# Side-chain recognition in a minibinder against MntR

The target was the transcriptional regulator MntR from Planctomycetota.

Target sequence: MATKKQKINRHSRVRSDHRTELAEDYVEAIADIVDASGTCRAVDLAQQFQVSHVTVNRTISRLERDGYVTTAPYAPIELTKAGRRLAETSQQRHEVVFQFLLAIGVGESAAAADSEGIEHHVSPETLAAMKAFLDEQ

Starting minibinder: SEEARREVEQALRILKRAAREGGSKRVQAYANRIFKKYLDDPEVREEAEEGIRIFEEALARRRAAQ

Predicted structure:
Amino acid sequence: MATKKQKINRHSRVRSDHRTELAEDYVEAIADIVDASGTCRAVDLAQQFQVSHVTVNRTISRLERDGYVTTAPYAPIELTKAGRRLAETSQQRHEVVFQFLLAIGVGESAAAADSEGIEHHVSPETLAAMKAFLDEQ
Amino acid sequence: SEEARREVEQALRILKRAAREGGSKRVQAYANRIFKKYLDDPEVREEAEEGIRIFEEALARRRAAQ
Repeated sequence: MATKKQKINRHSRVRSDHRTELAEDYVEAIADIVDASGTCRAVDLAQQFQVSHVTVNRTISRLERDGYVTTAPYAPIELTKAGRRLAETSQQRHEVVFQFLLAIGVGESAAAADSEGIEHHVSPETLAAMKAFLDEQ
Repeated sequence: SEEARREVEQALRILKRAAREGGSKRVQAYANRIFKKYLDDPEVREEAEEGIRIFEEALARRRAAQ
């Protein structure tokens, strides 16, 4: 009984973690595209994440329900204040992890791949340590 | 400043390689944020502006290919 209950909790936690990671990736991509070109549409996200428009629209609907974006038919996707804040947090975390990997001698290609694999799982303590290391450089 | 020059030069190298080889879009966006951070530094403004143009062209190319 405890083992089955624990497994169910693990699967629920893993699904929740993936949704959080997806939300962060999407709001960051939206912010980067809006800041570069003024508008972000579902097609831009489908291209960036290599997924279907159906997948993008489902994710965007979830983000709107969670308060990170607003949408309207035939209109660009817009970040809310909460969405912009989440995007900025995700951007800053990526910058710290990526720069840390470069600073310890990881090549640019490997650092790009590894930062994406690691950044959502770095604890606040580890991130702070990476930041402190970079500040002393 | 020396920090601005170092960071902009690194970002430009990273962007040029990633844009040429179809590399990570997050890394390209990171480089673009570095260029924007230093636009007010006249020692690196030209290089930062070049970086922004390369990033915007890469984004436009991705849109046109679809």

All structures and rankings here were computed by structure prediction, and none was measured.

## 1. K36M

K36M ranked far worse than the starting design, which remained the baseline. K36, on binder helix 2, had donated a hydrogen bond to the backbone of target D35, something a methionine side chain cannot do. The variant could not be placed reliably on the target, so the role of that bond remained an inference.

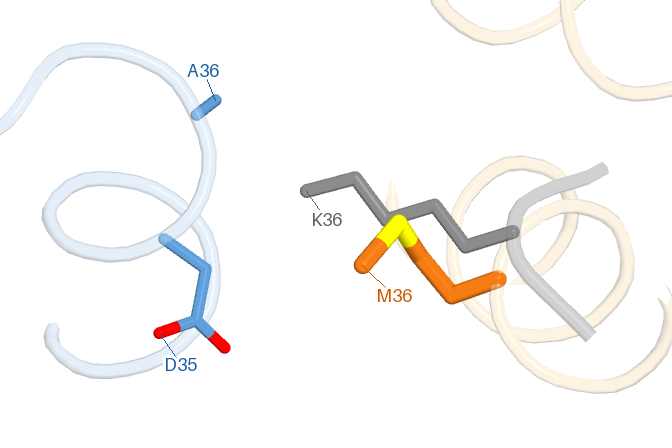
K36M beside target D35 and A36, with the old side chain gray, the new one orange and target residues blue. The close-ups each come from a single predicted structure, whose polar contacts are dashed; a bond that most other predictions lack is treated as absent in the text.

## 2. K25F+E56K

K25F+E56K ranked far better and became the baseline. On helix 2, K25 had rested against target Q48 alone, whereas F25 also reached D32 and I33. Position 56, on helix 3, only grazed target A36 with either side chain. The broader packing of the aromatic ring was the likelier cause, although the charge reversal at 56 could also have helped near an acidic surface.

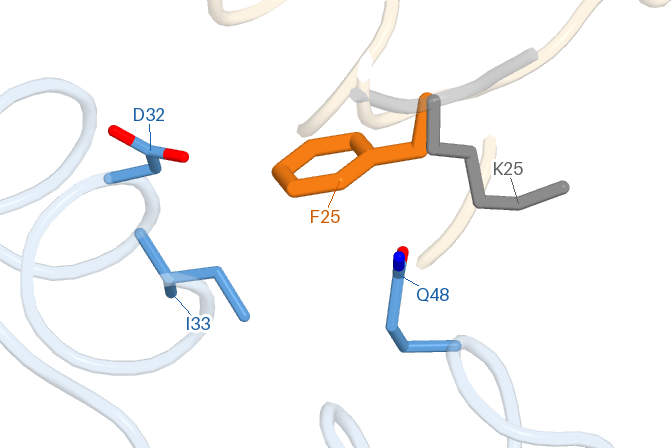
K25F with target D32, I33 and Q48.

## 3. E3R+A19V

With E3R+A19V, both on helix 1, the design ranked better, and the pair was carried forward. E3 had lacked a stable partner, but R3 formed a salt bridge with target D135. Position 19 made no lasting contact before or after. Binder E7 and Q66 gained hydrogen bonds to target Q99 and D44, respectively, while binder V27 left target A112. The new charge pair plausibly contributed, though it was not tested alone.

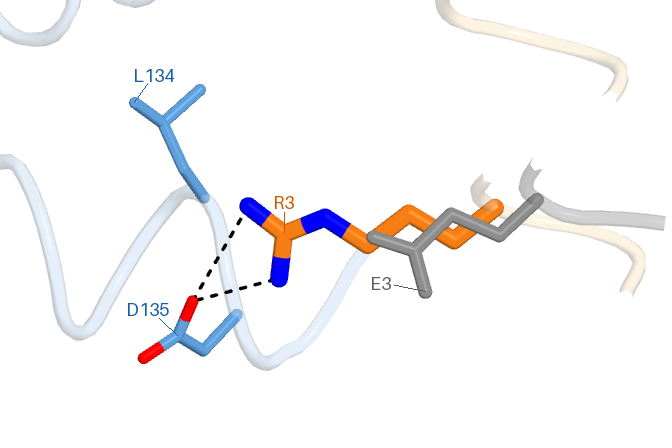
E3R with target L134 and D135.

## 4. K36M+R63Q

K36M+R63Q left the ranking about level and was not kept. On helix 3, Q63 preserved the arginine's hydrogen bond to the target T39 backbone, lost the one to S37, and replaced the D44 salt bridge with a hydrogen bond. M36 gave up the bond to target D35. Since K36M alone had been so costly in variant 1, the improved interface may have depended less on that bond, or R63Q may have compensated.

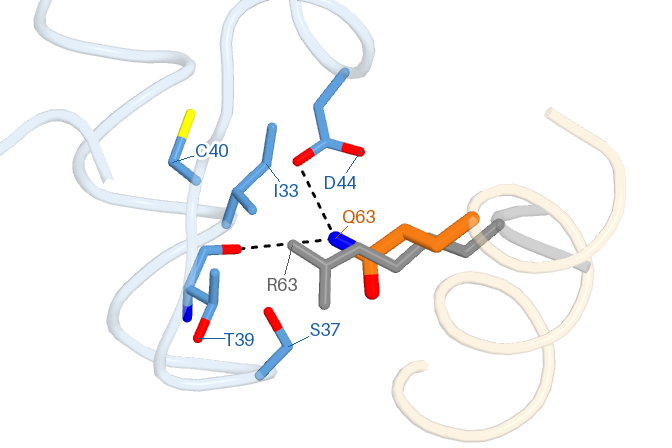
R63Q with target I33, S37, T39, C40 and D44.

## 5. R33Y

R33Y ranked far below the baseline. From helix 2, R33 had formed a salt bridge with target D32, lain against Q91 and hydrogen-bonded to H94. Tyrosine still met Q91 and bonded to E95, but lost D32 and H94, and several contacts shifted elsewhere. A neutral ring was apparently a poor substitute for arginine at this acidic patch.

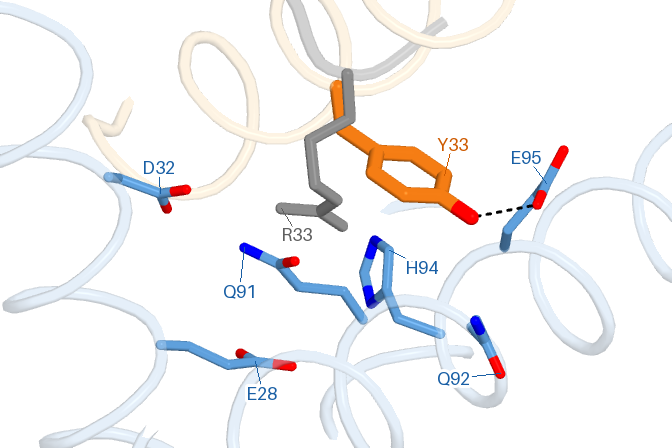
R33Y among target D32, Q91, H94 and E95.

## 6. F55Y+Q66F

The ranking hardly moved with F55Y+Q66F, and the baseline stood. Either ring at position 55, on helix 3, lay against target A36. At the binder's C terminus, F66 lost the glutamine's hydrogen bonds to target D44 and Q47. Binder R62 gained a backbone hydrogen bond with Q47, while binder F25 slipped off target D32 and I33. The terminal bonds seemed dispensable or replaceable.

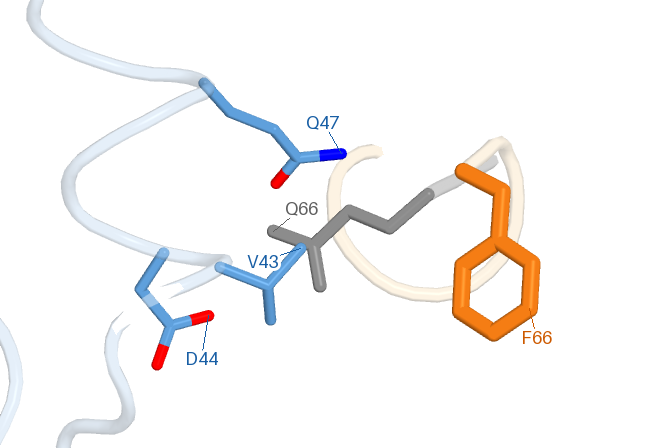
Q66F with target V43, D44 and Q47.

## 7. I34R+L59M

I34R+L59M ranked about the same as the baseline and was set aside. On helix 2, R34 turned a packing contact with target E95 into a salt bridge. On helix 3, M59 reached target I33 as well as A36. Losses elsewhere, including the bond from binder E7 to target Q99, may have offset these additions.

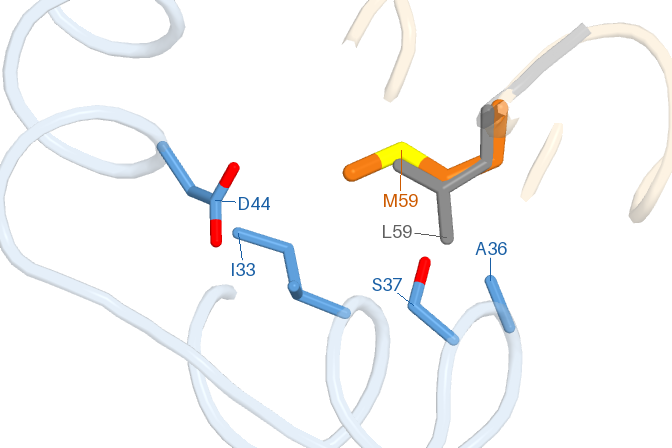
L59M with target I33, A36, S37 and D44.

## 8. Y30E

Y30E produced a far worse ranking. Y30, on helix 2, had spread across target H94, E95, F98 and Q99 and hydrogen-bonded to Q99. Glutamate retained only E95 and F98. The penalty probably reflected both the missing ring and a negative charge placed beside target E95.

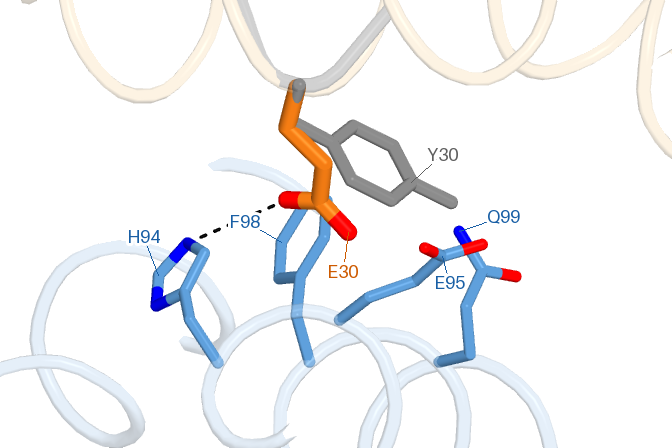
Y30E with target H94, E95, F98 and Q99.

## 9. I34N

The I34N variant ranked worse. Isoleucine had packed against target E95, whereas asparagine only brushed E95 and Q99. Binder E7 lost its bond to Q99, although binder R62 gained one to target Q48. Given that arginine was tolerated in variant 7, this position may need enough hydrocarbon bulk or reach to engage E95.

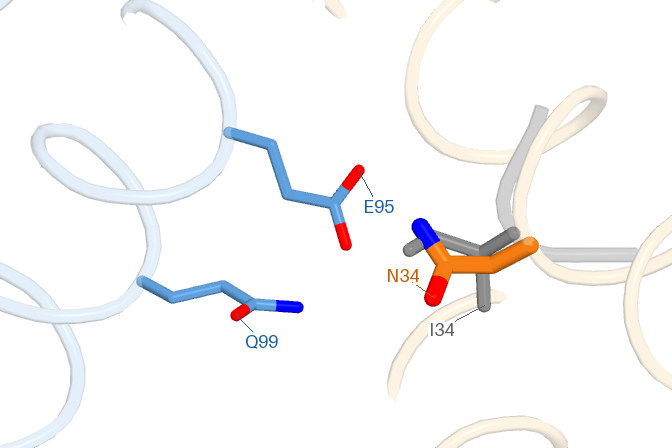
I34N with target E95 and Q99.

## 10. E7P+R63A

E7P+R63A ranked far worse, and no dependable arrangement of the complex emerged. Proline removed the side chain that bonded to target Q99 and may have distorted helix 1. Alanine could not reproduce the polar contacts of R63 with target S37, T39 and D44. Both original residues had sat near like charges (target E95 and R41, respectively), but any relief was evidently outweighed. The two mutations' effects could not be separated.

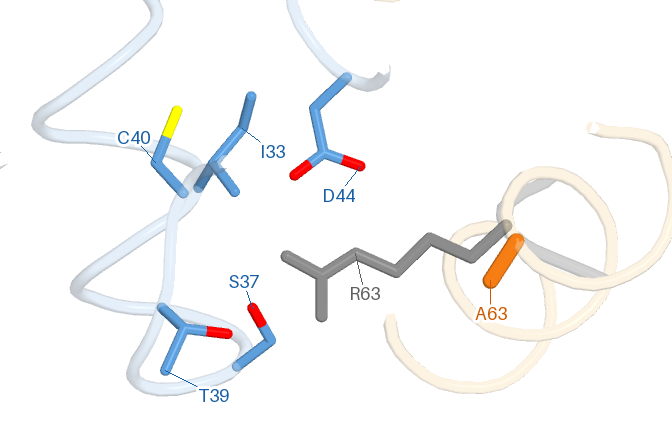
R63A, overlaid on the baseline's pose, with target S37, T39 and D44.

## 11. R33K

R33K ranked far worse than the baseline. Lysine kept the positive charge and the contact with target Q91, but paired with E95 instead of D32 and made no bond to H94. Charge alone thus appeared insufficient. Arginine's longer reach and branched guanidinium group probably allowed it to span this site.

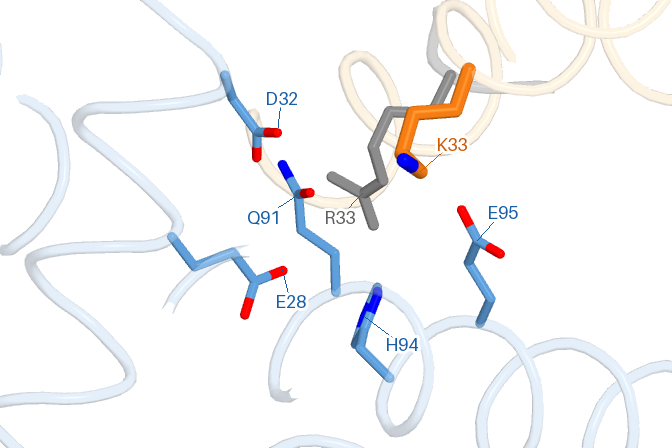
R33K among target D32, Q91, H94 and E95.

## 12. A29H

A29H ranked better and joined the baseline. On helix 2, alanine had touched only target D32, while histidine covered both D32 and I33. Binder F25 ceded those residues and picked up target Q47, and binder R6 gained packing and a hydrogen bond with target Q137. The ring seemed to fill space that alanine could not, though the accompanying shifts may also have mattered.

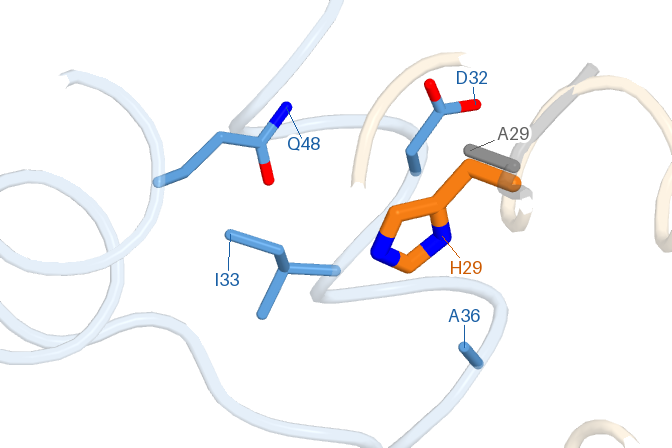
A29H with target D32, I33, A36 and Q48.

## 13. Q10Y+R33N

Together, Q10Y+R33N ranked far worse, leaving the binder's placement uncertain. In the baseline, Q10 on helix 1 lay against target L102, and R33 formed salt bridges with target D32 and E95. Short, neutral asparagine could not replace those bridges. That explanation agreed with the earlier mutations at 33, but harm from the bulkier Y10 could not be excluded.

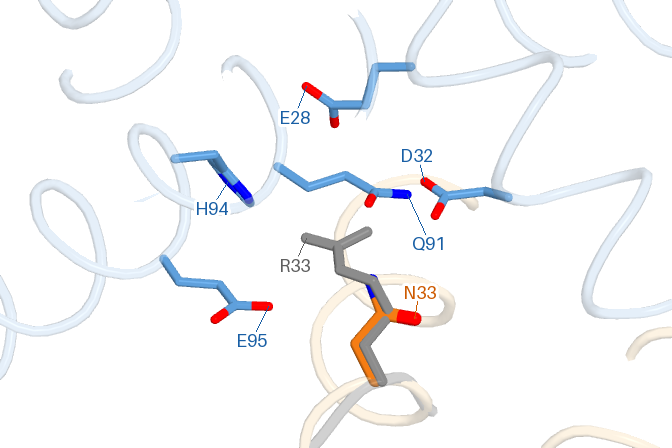
R33N, overlaid on the baseline's pose, with target D32, Q91, H94 and E95.

## 14. R17K

R17K made little difference to the ranking and was not retained. R17, on helix 1, had formed a salt bridge with target E108, whereas lysine simply rested against that residue. The exact pairing seemed unimportant, at least while a positive side chain stayed nearby.

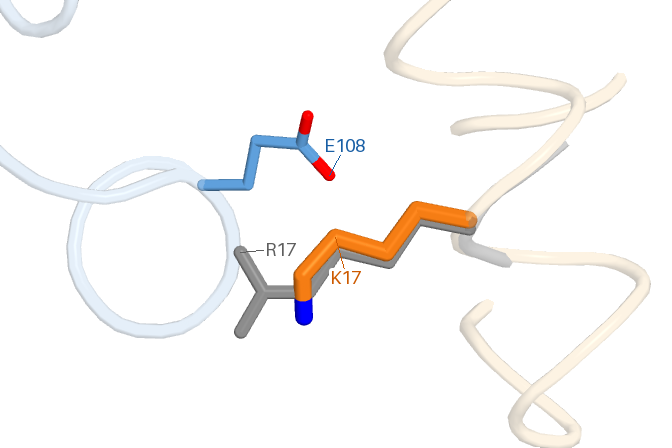
R17K with target E108.

## 15. R17Y+R33K

A far worse ranking followed R17Y+R33K. Y17 exchanged the salt bridge to target E108 for packing against S109. K33 paired with target E95 but lost D32 and Q91, and helix 1 also lost its bonds to target Q99 and Q137. R33K alone had caused a large drop in variant 11 and could account for this one, leaving the effect of R17Y unresolved.

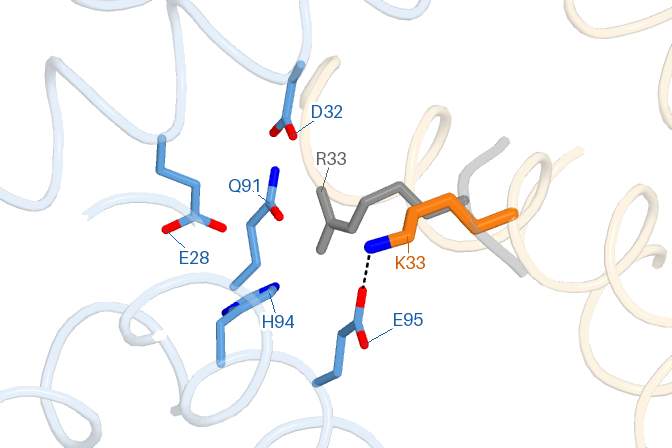
R33K with target E28, D32, Q91, H94 and E95.

## 16. H29K

H29K ranked far worse. Histidine had lain against target D32 and I33, and the lysine variant gave no trustworthy complex from which to read new contacts. Although lysine might have paired with D32, this site seemed to prefer a compact side chain, such as alanine or histidine, to a long, flexible cation.

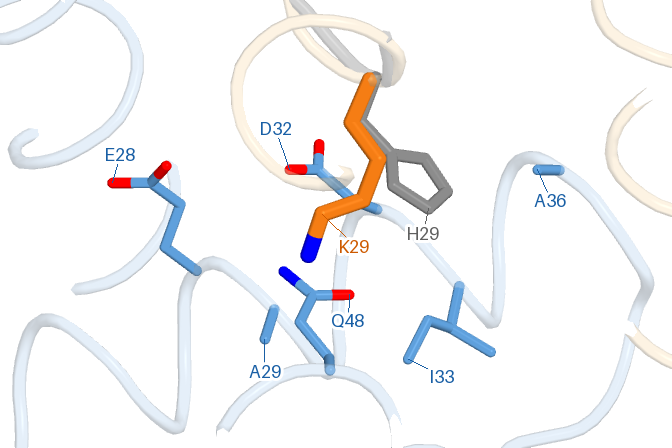
H29K, overlaid on the baseline's pose, with target D32, I33, A36 and Q48.

## What the predictions favored

The best design was variant 12, which carried E3R+A19V+K25F+A29H+E56K. It ranked far better than the start, and its interface was predicted with confidence.

Final sequence: SERARREVEQALRILKRAVREGGSFRVQHYANRIFKKYLDDPEVREEAEEGIRIFKEALARRRAAQ

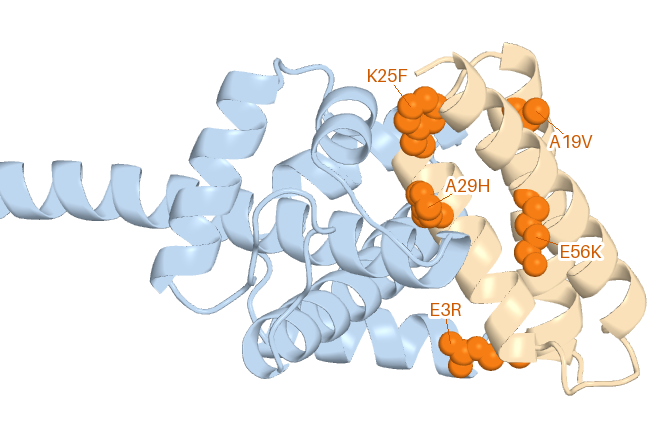
The final complex, with the target pale blue, the binder pale orange and side chains that differ from the start as orange spheres.

The predictions placed the heart of the interface on binder helix 2. They favored arginine at 33 to reach target D32 and E95, and tyrosine at 30 to cover target H94, E95, F98 and Q99. Histidine at 29 suited target D32 and I33, phenylalanine at 25 probably helped beside target Q48, and position 34 fared better with isoleucine than with asparagine.

Around this core, the preferred design met acidic target residues with positive side chains: R3 at D135, R17 at E108 and R63 at D44. These outer contacts appeared more forgiving, since lysine at 17 and, in a paired variant, glutamine at 63 changed little. The value of K36 depended on the rest of the design.

The changes to avoid were replacing R33, even with lysine, and placing glutamate at 30 or lysine at 29. Proline at 7 combined with alanine at 63 was also strongly disfavored. Overall, the predictions favored positive charge against this acidic surface only where the side chain also had the shape and reach to fit.